How does a binder grip a surface where greasy side chains lie among charges of both signs? This helical site on a probable 2-phosphosulfolactate phosphatase from the Patescibacteria group mixes aliphatic and aromatic residues with lysines, arginines and glutamates. Our binder, a nanobody, must cover the nonpolar parts without stranding the charged ones.

Target: MKFIITNDQNLKKAQEELVIVIDVLRAFTTACYAMNNNPKDYIVVGDLNLAYKLKDENPDYILIGERKGLKLSGFDYGNSPTEIKDLDFSNKTIIHTTTLGTRGVTNALRHTKEVITGSFVNAKAIINYIKKENPNYVHLFCTSGTSDDNEDLMFAKYIKGYFENKPLDIDIIRKKLAEHESGIRYLVNPRTKYSKNDFFLALTLDKFNFVLKAYPAKDKLIHLKRIDL

Starting nanobody: QVQLQESGGGLVQAGGSLRLSCAASGTGFVIIVTGWYRQAPGKERELVASIYRVGFTSYADSVKGRFTISRDNAKNTVYLQMNSLKPEDTAVYYCAVKAYRLGGPLKKYIYWGQGTQVTVSS

A model of the two together, with the target as the first chain:
Amino acid sequence: MKFIITNDQNLKKAQEELVIVIDVLRAFTTACYAMNNNPKDYIVVGDLNLAYKLKDENPDYILIGERKGLKLSGFDYGNSPTEIKDLDFSNKTIIHTTTLGTRGVTNALRHTKEVITGSFVNAKAIINYIKKENPNYVHLFCTSGTSDDNEDLMFAKYIKGYFENKPLDIDIIRKKLAEHESGIRYLVNPRTKYSKNDFFLALTLDKFNFVLKAYPAKDKLIHLKRIDL
Amino acid sequence: QVQLQESGGGLVQAGGSLRLSCAASGTGFVIIVTGWYRQAPGKERELVASIYRVGFTSYADSVKGRFTISRDNAKNTVYLQMNSLKPEDTAVYYCAVKAYRLGGPLKKYIYWGQGTQVTVSS
């Protein structure tokens, strides 16, 4: 089993192979918390105009997301696990749109149907999913890039290290990220009252025992489904 | 500038307990992590425990299960509860913080307390 840490420009090499689209702060951490609250359906949308159109046509849908880290006008909730973790989504359809994460899923699905999301909150479930599927190649797609030790690269290294018998200590990762620029922006000059706790929740290890698999549905939209492990 | 005042050190018998306090004062800074360090005679200073602004804690293996770091945000004070003390815990204990200045370029500052002696007798 080979692990490839990549950005989106190399995804054409992932033809029919497993891709893990990683967005730790905050898209796929938020998605795990929202999915834990039992929505009827979960739609991911890269295009902002399409997200608004879906909300306009379906006023009972819940529009969650952000652009440039902030909730926009007409969104029901921000891209914040803190904001949504205690909400009940039973019988609700979620529309989730973000700057990078949801577009990363759309791009990965152009090359393979084997697309799951990546975050620390379900890391063991992701590891167990990889073991069960036993693929030859795993593409660890860092939506925040691979040029520094940001949160997505640290997650990619955590997964790779597990399978290569070079395990990383989550406490060391937490310390690094809490002192790294990608974490400091959540802690020092936070853009919302949720930012500090969002950082804490995103670095909580193994809270959920499921993976989120992306698939194109009959409505020509991309959905997430929960796979319990 | 951040100023740190440690207190709570002293002499205690093996098996006993002490609680160290690190009170931080100063304005215009955000403290992102507070650590307790110790230095025994002839040894290098070592990190004992740390607590992050976000709430994560970390401990040296030698103190896990015996020491607990905690924070009181209202008093701007970090505590180290030391239980089941051993003679090898004898050291000068230092509080240190990593902080950022508000309203300027993001630059990390490190401030140290003066230290408090902990002596554990057999």
């Amino acid at each position: 089993m080979k692990f490839i840490i990549t950005n989106d420009q190399n995804l054409k090499k992932a033809q029919e192979e497993l891709v893990i689209v990683i967005d730790v702060l905050r898209a796929f951490t938020t998605a795990c918390y929202a999915m834990n609250n039992n929505p009827k359906d979960y739609i991911v949308v890269g295009d902002l105009n399409l997200a608004y159109k879906l909300k306009d046509e379906n006023p009972d849908y819940i529009l969650i997301g952000e652009r440039k880290g902030l909730k926009l006008s007409g969104f029901d909730y921000g891209n914040s696990p803190t904001e949504i973790k205690d909400l009940d989504f039973s019988n609700k359809t979620i529309i989730h749109t973000t700057t990078l994460g949801t577009r990363g899923v759309t791009n990965a699905l152009r090359h393979t149907k084997e697309v799951i999301t990546g975050s620390f909150v379900n890391a063991k479930a992701i590891i167990n999913y990889i073991k069960k599927e036993n693929p030859n190649y795993v593409h660890l797609f860092c939506t925040s890039g691979t040029s520094d030790d940001n949160e997505d690269l640290m997650f990619a290294k955590y997964i790779k290290g597990y399978f290569e018998n070079k395990p990383l200590d989550i406490d060391i990762i937490r310390k690094k990220l809490a002192e790294h620029e990608s974490g400091i922006r959540y802690l020092v000059n936070p853009r919302t009252k949720y930012s500090k706790n969002d950082f804490f929740l995103a670095l909580t290890l193994d809270k959920f025992n499921f993976v989120l698999k992306a698939y194109p549905a009959k409505d020509k939209l991309i959905h997430l489904k929960r796979i319990d492990l | 500038q951040v100023q740190l005042q440690e207190s709570g050190g002293g002499l205690v018998q093996a098996g006993g307990s002490l609680r160290l306090s690190c009170a931080a004062s100063g304005t215009g800074f955000v403290i992102i992590v507070t650590g307790w360090y110790r230095q025994a005679p002839g040894k290098e200073r070592e990190l004992v425990a740390s607590i992050y602004r976000v709430g994560f804690t970390s401990y040296a293996d030698s103190v896990k299960g015996r020491f607990t770091i905690s924070r009181d945000n209202a008093k701007n004070t970090v505590y180290l509860q030391m239980n089941s003390l051993k003679p090898e815990d004898t050291a000068v204990y230092y509080c240190a913080v990593k902080a950022y200045r508000l309203g300027g370029p993001l630059k990390k500052y490190i401030y140290w307390g003066q230290g408090t002696q902990v002596t554990v007798s057999s």

Every structure and change in binding here is predicted, not measured. Numbering runs sequentially along each chain, without an antibody scheme, and all residues numbered 170 or higher are the target's. Each mutant is compared with the parent, the best design so far.

Can I order S50G/K98S without worrying about losing binding? Binder S50 has no steady contact, while K98 in CDR3 forms a salt bridge with target E179.

Result: No, predicted binding drops, and no reliable pose emerges. Losing the charge pair is a plausible cause, though glycine may also loosen CDR2.

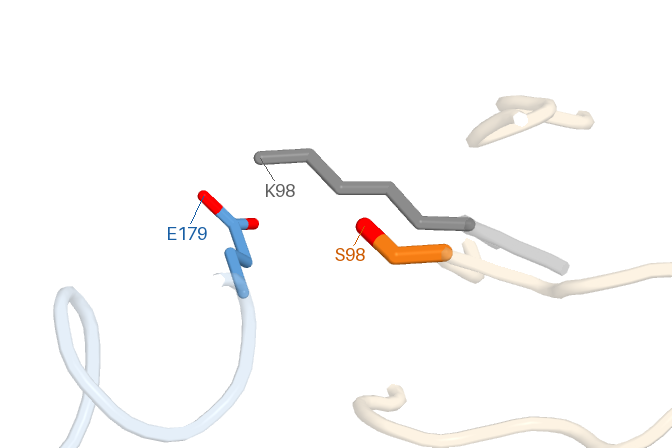
K98S beside target E179, with the old side chain gray, the new one orange and the target blue. Each close-up shows one of several predicted models, with close polar atoms joined by dashes; only those that persist from model to model count as bonds in the text.

Does S50Q/V54W/F56N raise binding? In CDR2, S50 lacks a steady partner, V54 rests against target K196, F199 and F200, and F56 against R174, F200 and L203.

Result: It doesn't; predicted binding falls sharply, and the pose is uncertain. Tryptophan may crowd valine's space, while asparagine gives up a broad nonpolar face.

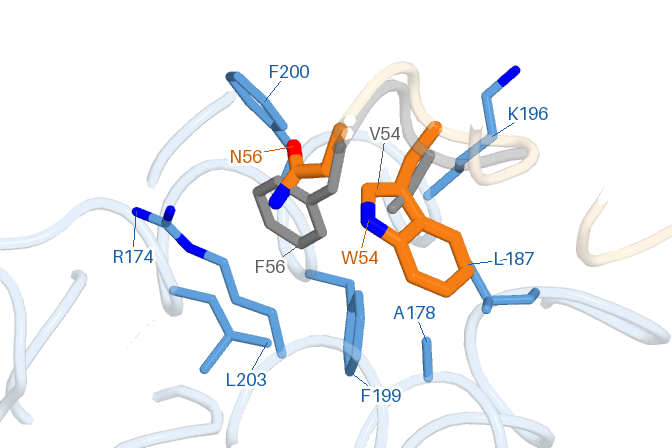
V54W and F56N laid onto the parent's pose near target R174, K196, F199, F200 and L203.

What does Y52R/L102F do to affinity? Y52 in CDR2 lies along target K175, A178 and E179, hydrogen bonding to E179. L102 in CDR3 grazes V188 and N189.

Result: It lowers predicted affinity and leaves the binder's placement unclear. Arginine may be a poor substitute for a ring next to positive K175.

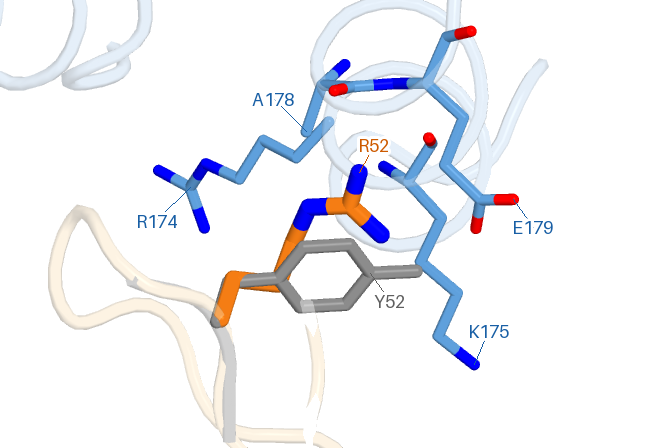
Y52R laid onto the parent's pose near target K175, A178 and E179.

Can I order F56S/Y100F and keep binding? F56 covers target R174, F200 and L203, and Y100 in CDR3 covers I184 and V188.

Result: No, expect a large loss, with no dependable pose. Position 100 keeps its ring, so suspicion falls mainly on the ring removed at 56.

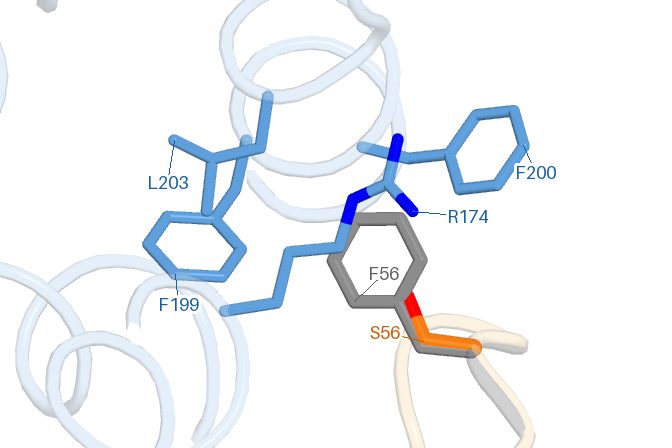
F56S laid onto the parent's pose near target R174, F199, F200 and L203.

Would you say I32W/Y100M/K108H raises binding? I32 in CDR1 and Y100 both touch target I184, Y100 also meets V188, and K108 in CDR3 pairs with E179.

Result: It doesn't; computed binding is far weaker. With no trustworthy pose, crowding at 32, the missing ring and the lost charge all remain possible causes.

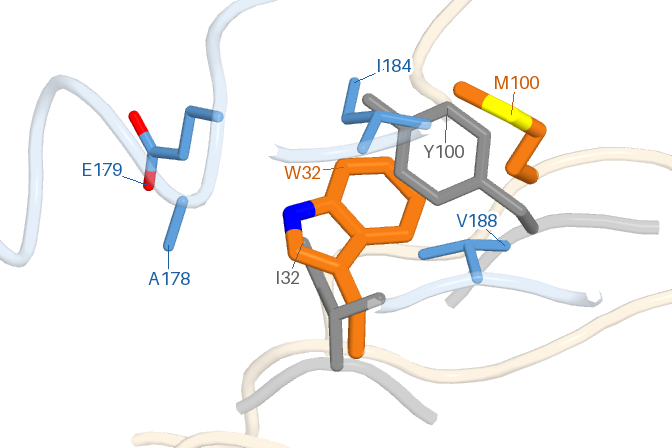
I32W and Y100M near target A178, E179, I184 and V188.

How does S58A/L106T affect affinity? S58 in CDR2 hydrogen bonds to target K175, and L106 in CDR3 leans on I184 and V188.

Result: It lowers modelled affinity, and the pose is unresolved. Alanine lacks serine's hydroxyl, and threonine probably covers the greasy patch less well.

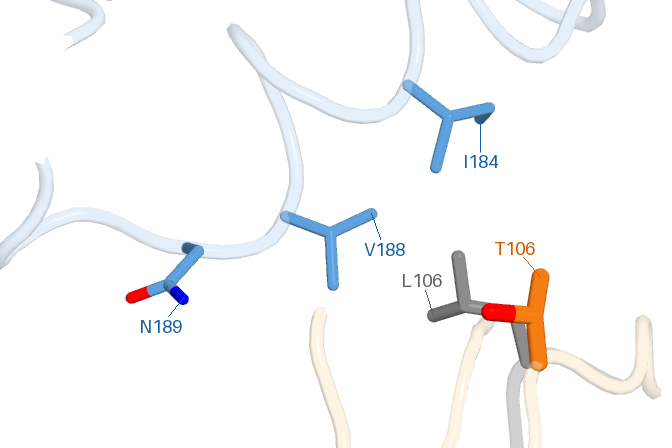
L106T near target I184, V188 and N189.

Is Y52R/F56R safe to order? These two binder rings span the target from K175 and E179 to R174, F200 and L203.

Result: No, predicted binding drops steeply, without a convincing pose. Two new positive charges near R174 and K175 probably add repulsion to the loss of aromatic packing.

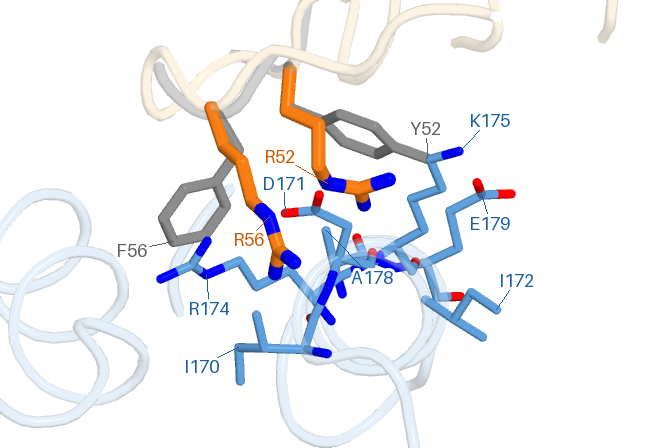
Y52R and F56R laid onto the parent's pose near target D171, R174, K175 and E179.

Does R53A/F56W strengthen binding? R53 in CDR2 sits close to the likewise positive target K196, and F56 contacts R174, F200 and L203.

Result: It does, by a large predicted margin, and this mutant becomes the parent. W56 keeps those partners and adds F199, which V54 releases. A53 only brushes K196, and binder V30 gains V188. Reduced repulsion and a broader ring may both help, but their shares cannot be separated.

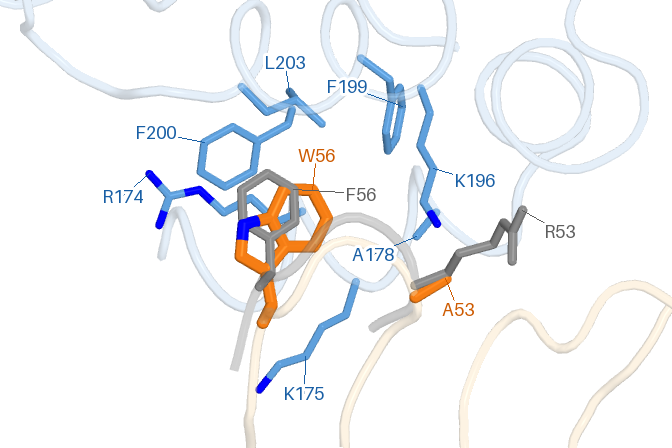
F56W and R53A near target R174, K196, F199, F200 and L203.

What does V30I/K98R do to affinity? V30 in CDR1 touches target V188, and K98 has its salt bridge to E179.

Result: It greatly lowers predicted affinity. I30 still touches V188 and R98 still bridges to E179, so the contacts do not explain the loss.

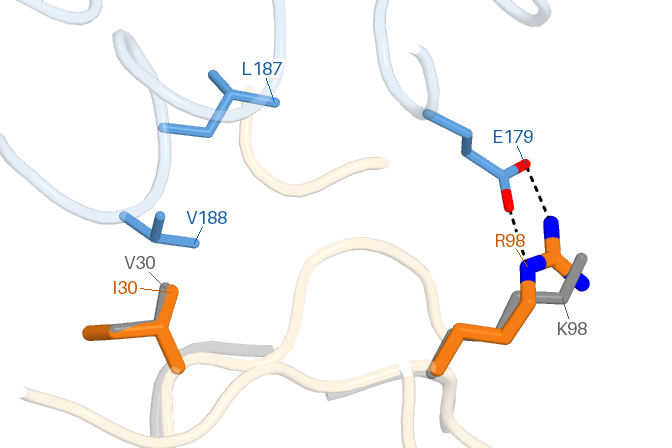
V30I and K98R near target E179, L187 and V188.

Can I order V30A/A53M without losing binding? V30 sits against target V188, while A53 hardly reaches K196.

Result: Yes, predicted binding holds about steady, and the parent stays. A30 keeps V188, and M53 meets L187 and V188. Other contacts form, but W56 loses L203 and Y100 loses V188, so gains and losses may cancel.

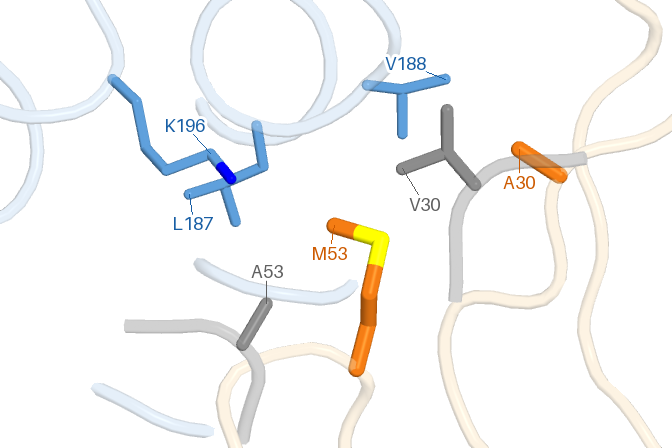
V30A and A53M near target L187, V188 and K196.

Will Y52F/A53I/W56F raise binding? Y52 hydrogen bonds to target E179, A53 skims K196, and W56 spans R174, F199, F200 and L203.

Result: It won't; modelled binding weakens. The pose shifts, with I53 on L187 and F56 over at D171, I172 and K175. F52 cannot make the hydrogen bond, and S58 loses its own to K175. Those losses and the ring's departure from its patch probably contribute.

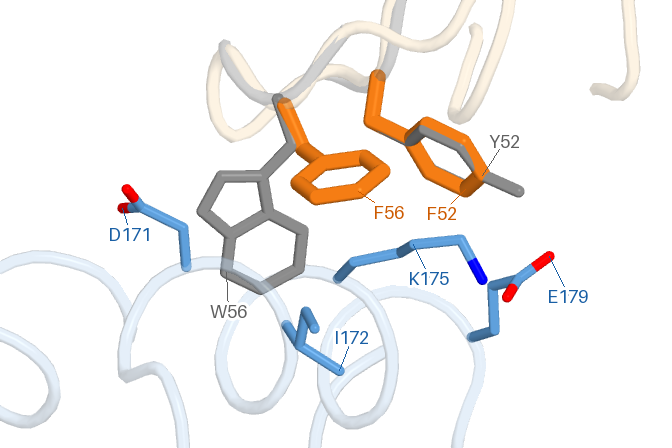
W56F and Y52F near target D171, I172, K175 and E179, with the parent laid onto the new pose.

What happens to affinity with Y52T/W56F? Y52 lies across target K175, A178 and E179, and W56 covers the patch around F199 and F200.

Result: Predicted affinity falls a long way, and no clear pose forms. Shrinking both side chains likely removes too much of CDR2's packing surface.

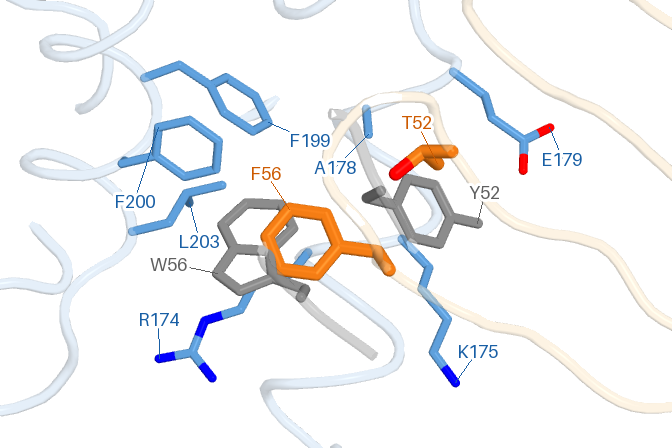
W56F and Y52T near target K175, E179, F199 and F200.

Can I order S58D/K108P/I110E without risking binding? S58 hydrogen bonds to target K175. In CDR3, K108 now only grazes E179, and I110 has no steady contact.

Result: Yes, binding is predicted to improve, and this becomes the parent. D58 forms a salt bridge with K175, P108 rests on E179, and L106 gains E181, while E110 finds no lasting partner. The new charge pair is a likely contributor, though it is not tested alone.

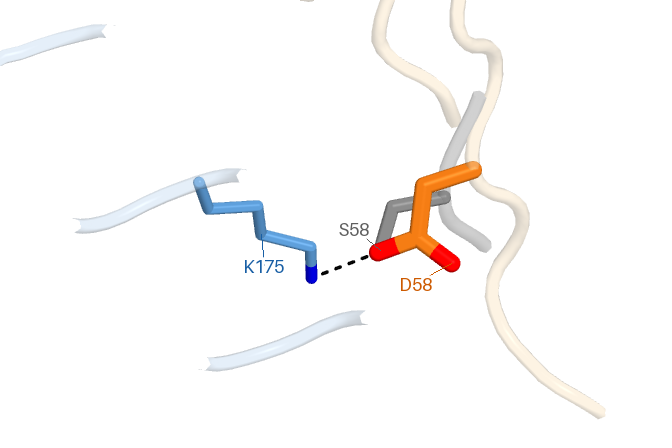
S58D beside target K175.

Does I31L/L106M raise binding? I31 in CDR1 makes no consistent contact, and L106 touches target E181 and I184.

Result: It does in the prediction, and both mutations carry forward. M106 keeps those contacts and adds R185, while L31 brushes L187. Binder I32 gains E179 and V54 regains F199. Methionine's longer, flexible chain may follow the helix better.

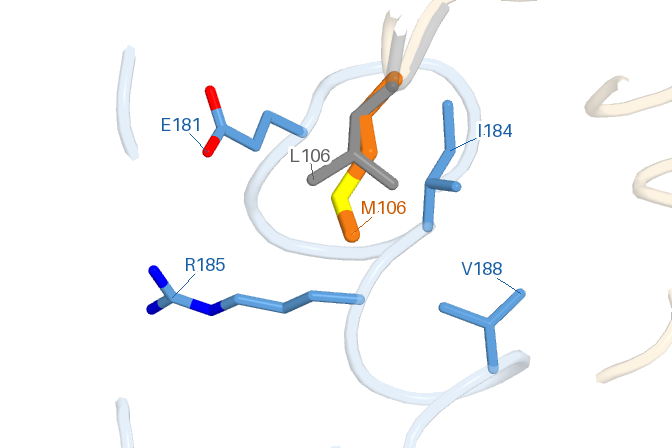
L106M near target E181, I184, R185 and V188.

What does V30S/W56F/M106L do to affinity? V30 meets target V188, W56 covers R174, F199, F200 and L203, and M106 lies along E181, I184 and R185.

Result: It lowers computed affinity sharply. S30 keeps V188, but F56 loses L203, L106 lacks I184, and A53 loses L187 and a backbone hydrogen bond to K196. New contacts, including some with K175, apparently fail to compensate.

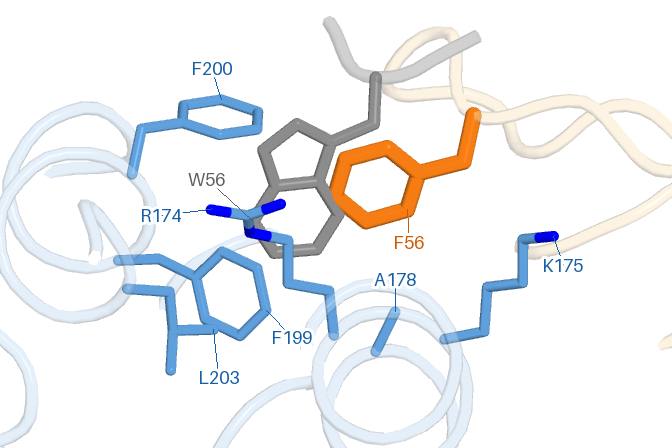
W56F near target R174, K175, F199, F200 and L203.

Can I order I32P/V54A and keep binding? I32 touches target E179, I184 and L187, and V54 touches K196 and F199.

Result: No, expect a large drop. The pose moves, P32 retains only I184, and A54 shifts to L187 and F200, while A53 loses its backbone bond to K196. Proline may distort CDR1, and both replacements offer less nonpolar surface.

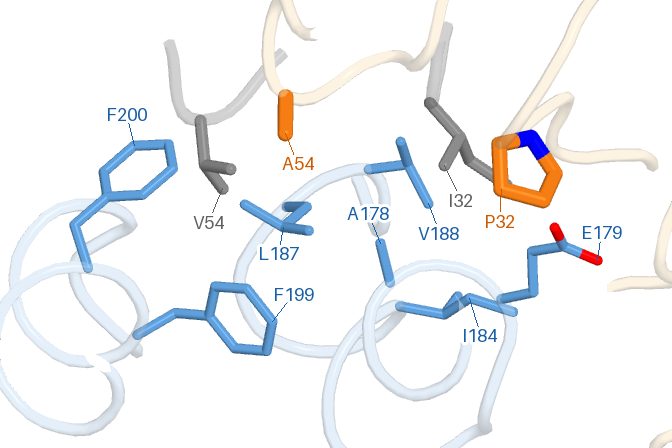
I32P and V54A near target E179, I184, L187, F199 and F200.

The best design carries I31L/R53A/F56W/S58D/L106M/K108P/I110E. It is predicted to bind far better than the start, with a confidently modelled interface.

Final nanobody: QVQLQESGGGLVQAGGSLRLSCAASGTGFVLIVTGWYRQAPGKERELVASIYAVGWTDYADSVKGRFTISRDNAKNTVYLQMNSLKPEDTAVYYCAVKAYRLGGPMKPYEYWGQGTQVTVSS

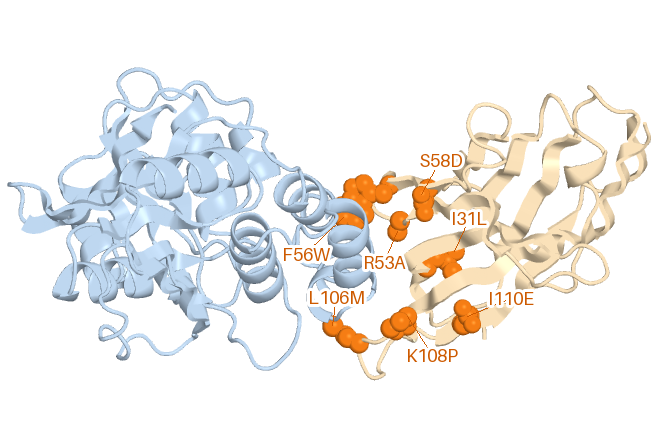
The final complex, with the target pale blue, the binder pale orange and side chains that differ from the start as orange spheres.

So what does this target want? Because the mutations come in groups, each preference is an inference. In CDR2, the predictions favor tryptophan at 56 against target R174, F199, F200 and L203, tyrosine at 52 bonding to E179, and aspartate at 58 facing K175. They also favor an uncharged residue at 53 and valine at 54, both near K196.

In the other loops, they favor lysine at 98 paired with target E179, and V30, I32, Y100 and M106 covering the nonpolar stretch of I184, L187 and V188. They argue against arginine beside the target's positive residues, against shrinking the rings at 52 and 56, and against making 32 or 54 much larger or smaller.